# Fitting a nanobody to an Entamoeba rhodanese domain

A phenylalanine on a helix of the target, a rhodanese domain-containing protein from Entamoeba, meets aromatic rings from two loops of the starting nanobody. All structures and shifts in binding described here come from computation, not experiment.

Target: MDIEVDYINDEQLIQLMKDEKIKLQIFDVRSSDVGTCVIHGAINYRVTELMKKIPQILEKYHNYNYIVVHCMRSQQRGPKCARALKEAFITSKYFSTSNVSIVILAGGFSNFFNKHFQEEDLFDSIE

Starting nanobody: EVQLVESGGGLVQPGGSLRLSCAASGFTFSSYFMSWVRQAPGKGLEWVATIFGDESDIDYVDSVKGRFTISRDNAKKSLYLQMNSLRAEDTAVYYCAKFGKGKGGKFKFYRGQGTLVTVSS

Predicted structure:
Amino acid sequence: MDIEVDYINDEQLIQLMKDEKIKLQIFDVRSSDVGTCVIHGAINYRVTELMKKIPQILEKYHNYNYIVVHCMRSQQRGPKCARALKEAFITSKYFSTSNVSIVILAGGFSNFFNKHFQEEDLFDSIE
Amino acid sequence: EVQLVESGGGLVQPGGSLRLSCAASGFTFSSYFMSWVRQAPGKGLEWVATIFGDESDIDYVDSVKGRFTISRDNAKKSLYLQMNSLRAEDTAVYYCAKFGKGKGGKFKFYRGQGTLVTVSS
Repeated sequence: MDIEVDYINDEQLIQLMKDEKIKLQIFDVRSSDVGTCVIHGAINYRVTELMKKIPQILEKYHNYNYIVVHCMRSQQRGPKCARALKEAFITSKYFSTSNVSIVILAGGFSNFFNKHFQEEDLFDSIE
Repeated sequence: EVQLVESGGGLVQPGGSLRLSCAASGFTFSSYFMSWVRQAPGKGLEWVATIFGDESDIDYVDSVKGRFTISRDNAKKSLYLQMNSLRAEDTAVYYCAKFGKGKGGKFKFYRGQGTLVTVSS
């Protein structure tokens, strides 16, 4: 049974990032292609690491408004992780008391970076 | 000190070709995403193309797709833009761009002085 996960686009994500009332966590599941920067506030866990940390992620972030997952282009790695996380959330003890939205960043890091590199505050250096 | 020096611009007729080059120094070139951005007269900066990591990981703005090719030579610390089938709308100053840690550890984008491309009959 396939779990459906919604997408948000780059402009919607920026709106969430700038809204001080929104609790947001971004997970970037790139590995060798992570380079030297991430979207501001993102935690970089490669796919295998994110899968192992799902229980801890749900424990810490179930009361957030949004959990956003992405990879380079959000075509394979990002959607896979987002579905696993949402499935675990739905079957968890947190589902009855929490309304966190688990979503995928459409276009992934590449689209976000190419459109928004001039807004330097939207990125963190990881070098 | 980060240095990016663009070259290869000039005057060309519509339908023509130019090859831009960017010589990079002051950082570990192979570790960074590299981009071309451009600024048409009186306009803001427009993203043109990015090469992420290896040469198979490339994006272009739609208006240049199929006409422009970005490439890099990590050994020569050089970035290139092959521009074919040039149009008047491609007229701009073209900048090589690098992204990384700036003063105070904050993310910064860097560009060179630019090279002017004029497409005119």

That phenylalanine is target F113, and F117 lies one turn along. Numbering runs sequentially along each chain, not by an antibody scheme. Every mutant is made from, and compared with, the working design, meaning the best binder so far.

## The helical face and its rim

What follows from F to Y at position 33, D to E at 57 and F to G at 109, one replacement in each CDR?

Result: Computed binding goes down. Binder Y33 loses packing on target F109 and F113, E57 lacks the salt bridge to target R73, and G109 no longer covers target F117. Any of these losses could contribute.

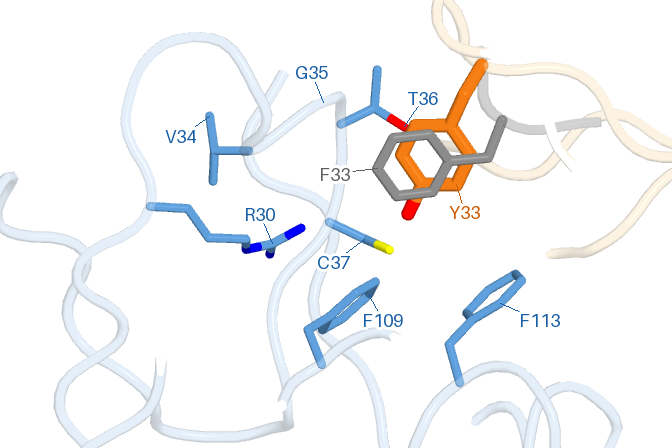
F to Y at position 33, old side chain gray and new orange, with target G35, F109 and F113 in blue. Here and below, any dashes link polar atoms that lie close in one sampled model; the text goes by what most predictions agree on, which may be fewer bonds.

What about Y to N at position 32, D to H at 59 and K to L at 101?

Result: This mutant is predicted to bind far worse. Binder N32 gives up contact with target E127. In CDR2, H59 has a hydrogen bond to target R73 in place of a salt bridge, and the bonds to target S110 and N114 disappear.

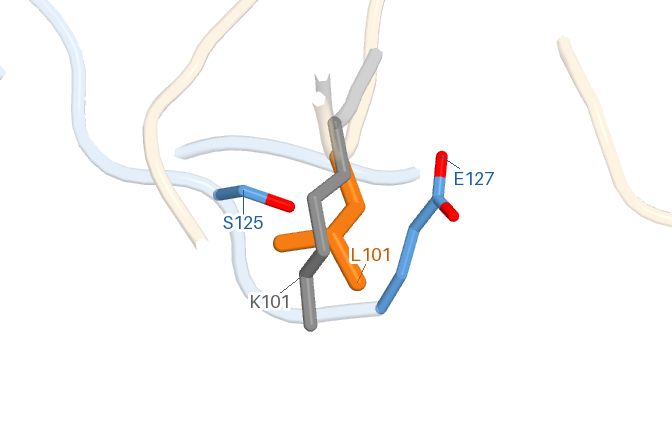
K to L at position 101, with target S125 and E127.

How does F to T at position 33 fare alone?

Result: Predicted binding falls. The CDR1 ring rests against target G35, F109 and F113, whereas threonine only grazes G35 and T36. It is probably too short to fill this hydrophobic space.

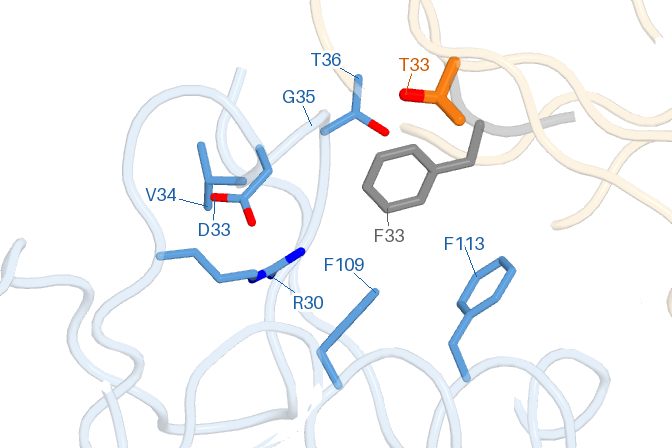
F to T at position 33, with target G35, F109 and F113.

And F to R at position 109, in CDR3?

Result: Computed binding drops. Arginine keeps contact with target F117 and adds a salt bridge to target E120, so the contacts do not explain the decline.

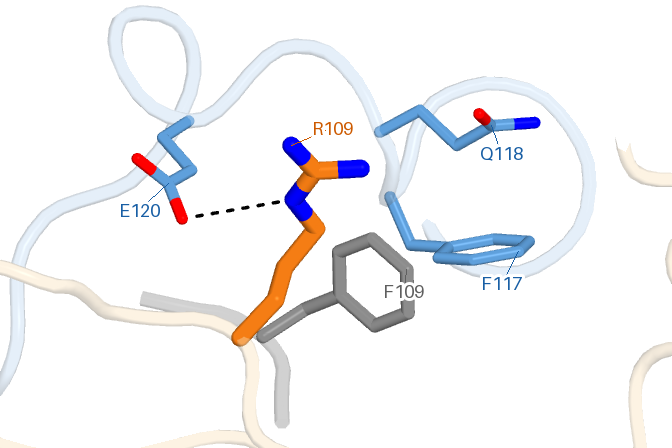
F to R at position 109, with target F117, Q118 and E120.

What comes of S to D at position 31, K to L at 101 and F to E at 109?

Result: Computed binding falls steeply. Binder L101 loses the hydrogen bonds to target E127, while E109 brings a negative charge beside target E120, a likely repulsion.

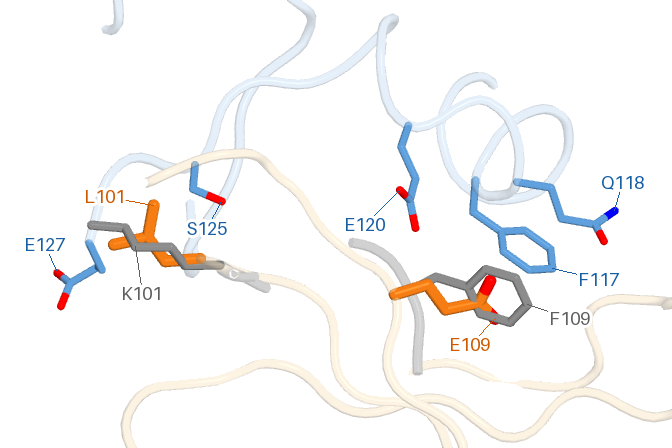
K to L at position 101 and F to E at 109, with target E120 and E127.

What does F to S at position 52 do?

Result: The mutant is predicted to bind worse. The CDR2 ring lies against target M72 and S110, but serine finds no lasting partner. Binder T50 and D59 also lose hydrogen bonds to target N114, suggesting that the ring steadies its neighbours.

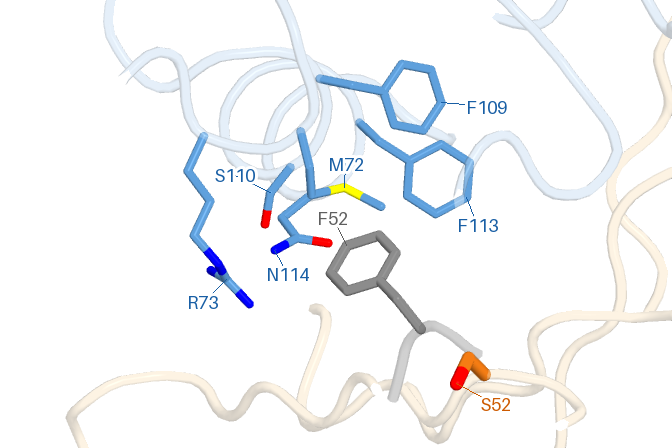
F to S at position 52, with target M72, S110 and N114.

## The acidic edge and neighbouring contacts

How about I to K at position 58, K to L at 101 and F to E at 109?

Result: Much weaker binding is predicted. Binder K58 gains a backbone hydrogen bond to target R73, but L101 drops the bonds to target E127, and E109 again sits by acidic target E120.

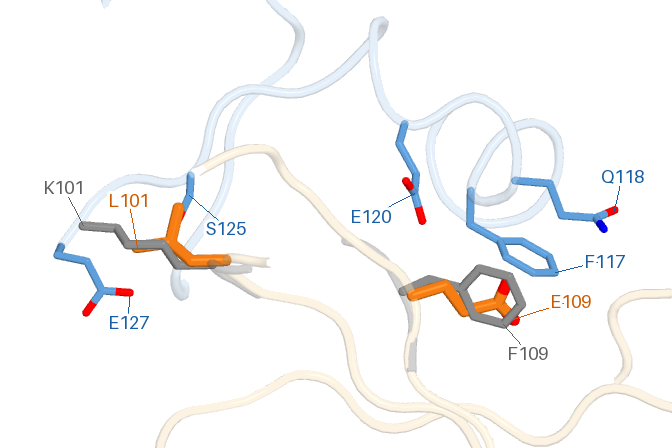
F to E at position 109 and K to L at 101, with target E120 and E127.

What happens with K to R at position 108?

Result: Computed binding goes up, and R108 enters the working design. Lysine at this CDR3 position hardly meets target E120, while arginine lies against it and forms a salt bridge. Its longer reach and broad charged group probably suit the carboxylate.

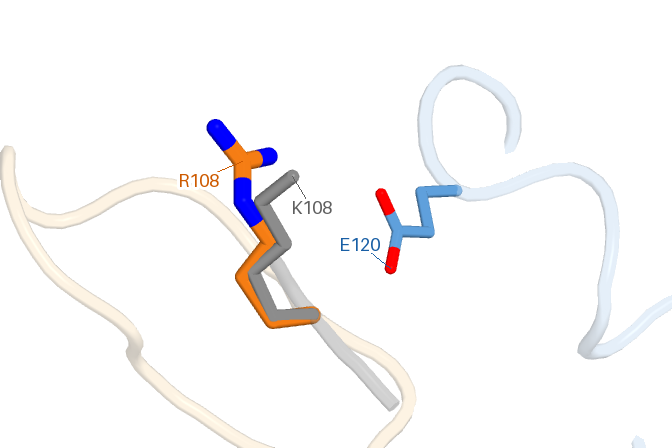
K to R at position 108, with target E120.

Where do S to I at position 31, F to L at 33 and R to N at 108 lead?

Result: Predicted binding drops sharply. Binder I31 gains packing on target T36, but L33 keeps only target F113 of the ring's three partners. N108 trades the salt bridge with target E120 for a hydrogen bond.

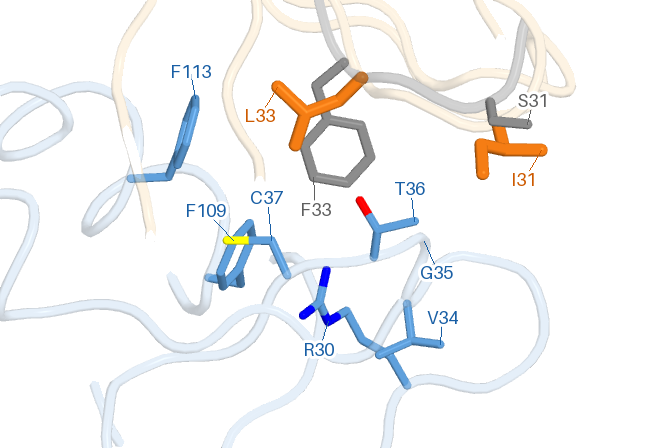
F to L at position 33 and S to I at 31, with target T36 and F113.

What of Y to F at position 32, G to Y at 100 and F to D at 107?

Result: The mutant is predicted to bind far worse. Its placement on the target is too uncertain to read new contacts. One possible cause is that binder D107 puts an acid where a ring lay against target C37, E120 and F123.

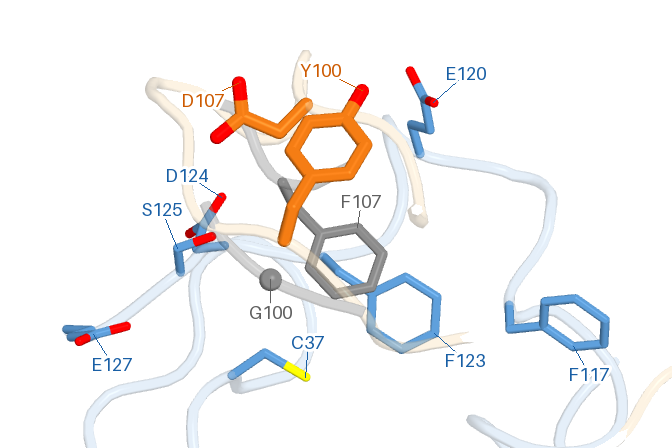
F to D at position 107 and G to Y at 100, with target E120, F123 and E127.

How do I to K at position 58, K to L at 101 and F to Y at 107 combine?

Result: Computed binding declines. Binder Y107 adds hydrogen bonds to target F117 and S125, but L101 loses target E127, and binder K106 loses its salt bridge to target D121.

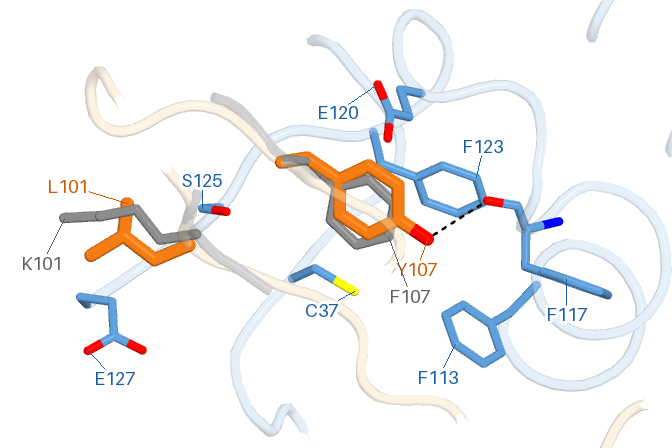
F to Y at position 107 and K to L at 101, with target F117, S125 and E127.

And F to R at position 52, K to H at 101 and R to P at 108?

Result: Predicted binding is much poorer. No reliable arrangement of the complex emerges, so contacts cannot explain it, though proline cannot supply the salt bridge to target E120.

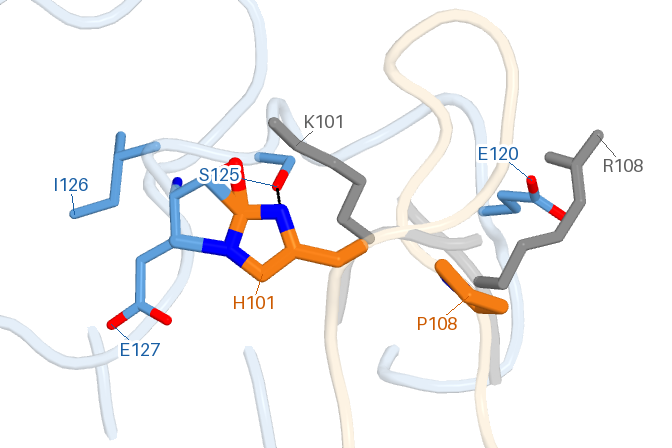
K to H at position 101 and R to P at 108, with target E120 and E127.

## Around the helix's two phenylalanines

What follows from S to L at position 31, Y to L at 32 and F to W at 99?

Result: Computed binding goes far down. Binder W99 still covers target F113 and F117. However, L32 loses target E127 and binder K101 loses one hydrogen bond to it, so the trouble may lie at that edge.

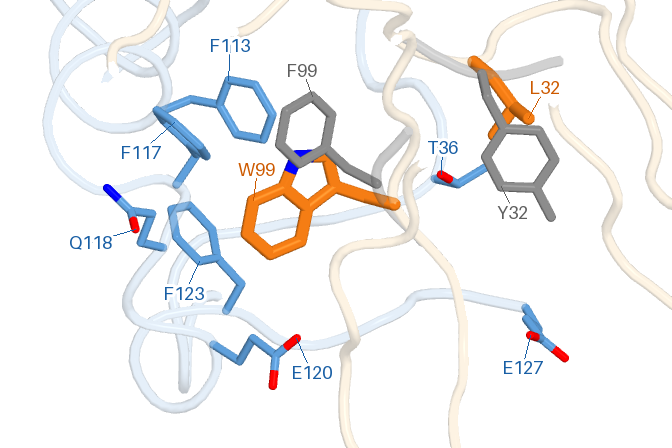
F to W at position 99 and Y to L at 32, with target F113, F117 and E127.

What about G to L at position 53, K to R at 101 and F to Q at 109?

Result: This mutant is predicted to bind better and becomes the working design. Binder L53 brushes target S32 and G35, and R101 preserves the bonds to target E127. Q109 stays on target F117 and hydrogen-bonds to Q118. No single replacement can take the credit.

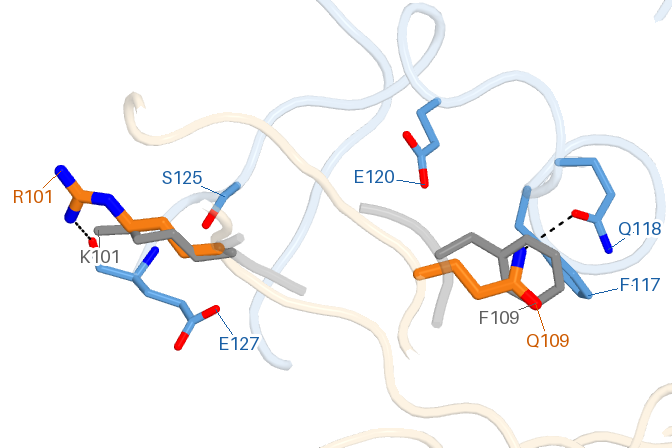
K to R at position 101 and F to Q at 109, with target F117, Q118 and E127.

How do G to A at position 105, F to W at 107 and Q to Y at 109 fare?

Result: A large fall in binding is predicted. Binder W107 loses target F113, while Y109 loses target F117 and the hydrogen bond to Q118. These bulkier side chains may seat CDR3 poorly.

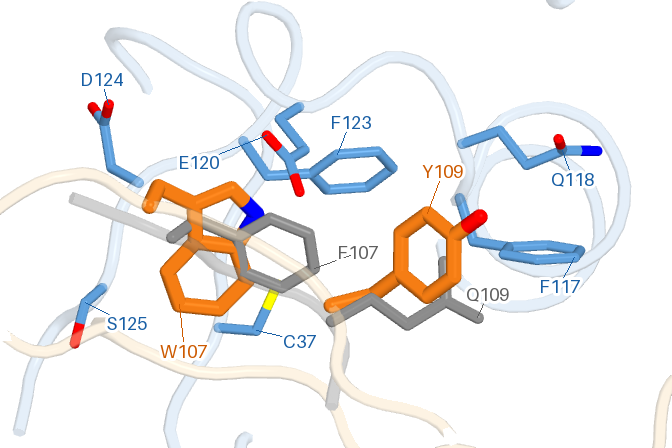
F to W at position 107 and Q to Y at 109, with target F117, Q118 and F123.

What comes of T to A at position 50, I to V at 58 and F to P at 99?

Result: Computed binding is about level, and the working design stays as it is. Binder A50 loses the hydrogen bond to target N114, and P99 keeps target F113 but leaves F117. The contacts do not show why this is tolerated.

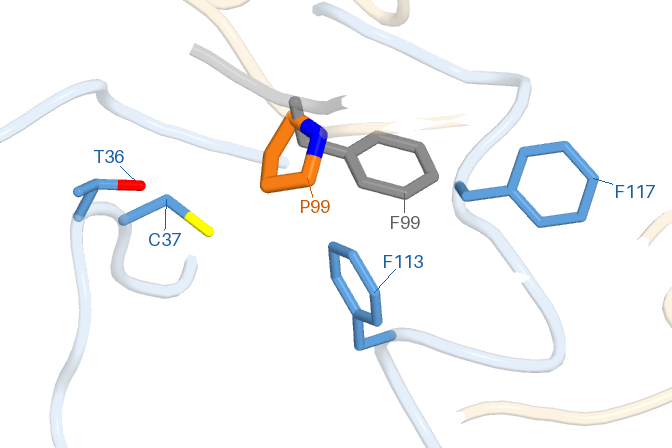
F to P at position 99, with target F113 and F117.

And F to M at position 52, F to N at 99 and G to R at 105?

Result: The mutant is predicted to bind much worse. Binder M52 retains the ring's partners, and R105 gains a backbone bond to target S125. N99 leaves target F117, but so does the tolerated proline. Losses in CDR1 may matter more: Y32 parts from target E127, and F33 from target F113.

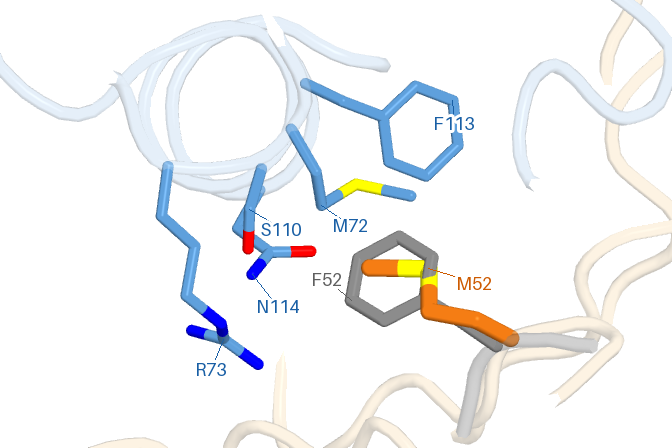
F to M at position 52, with target M72 and S110.

What happens with S to M at position 35, S to D at 56 and I to K at 58?

Result: Computed binding rises, and all three replacements are kept. Binder M35 packs against target F113 and F117, which serine scarcely reaches. D56 has no stable target contact and K58 only skims target R73, so methionine is the likeliest contributor, though it is not tested alone.

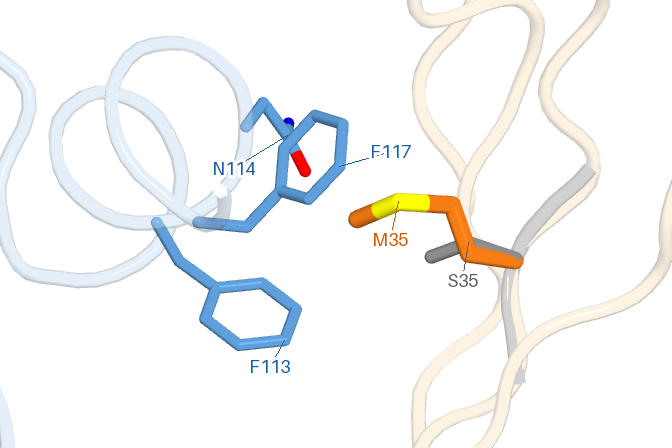
S to M at position 35, with target F113, N114 and F117.

## The whole interface

The best design carries M35, L53, D56, K58, R101, R108 and Q109, and is predicted to bind far better than the starting nanobody.

Final nanobody: EVQLVESGGGLVQPGGSLRLSCAASGFTFSSYFMMWVRQAPGKGLEWVATIFLDEDDKDYVDSVKGRFTISRDNAKKSLYLQMNSLRAEDTAVYYCAKFGRGKGGKFRQYRGQGTLVTVSS

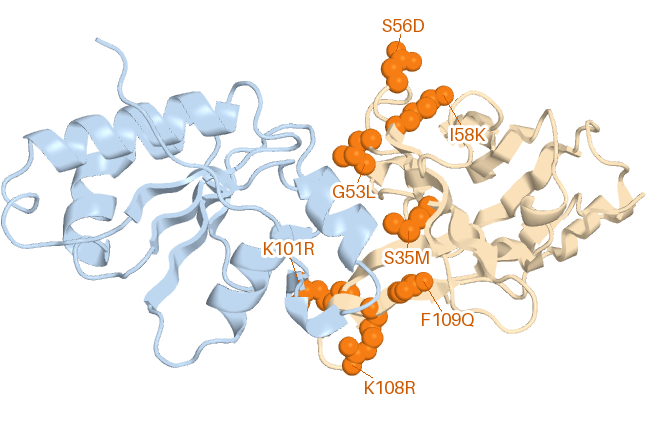
The final complex, target pale blue and binder pale orange, with side chains that differ from the start as orange spheres.

The predictions favor hydrophobic cover over target F113 and F117, supplied by binder F33, M35 and F99 with framework V37 and W47. Phenylalanine is preferred at binder positions 33 and 52, where a small polar residue alone lowers computed binding. It also appears to suit position 107, although that evidence comes only from combined replacements.

Around this core, the predictions favor complementary polar groups: binder D57 and D59 for target R73, binder R108 for target E120, and binder Y32 with lysine or arginine at 101 for target E127. Binder position 109 accommodates phenylalanine or neutral glutamine.

Besides shrinking the rings at 33 and 52, the choices to avoid are either charge at binder position 109, leucine at 101 and loss of the tyrosine at 32. Every mutant with one of these three features is predicted to bind worse, though only arginine at 109 is tested on its own.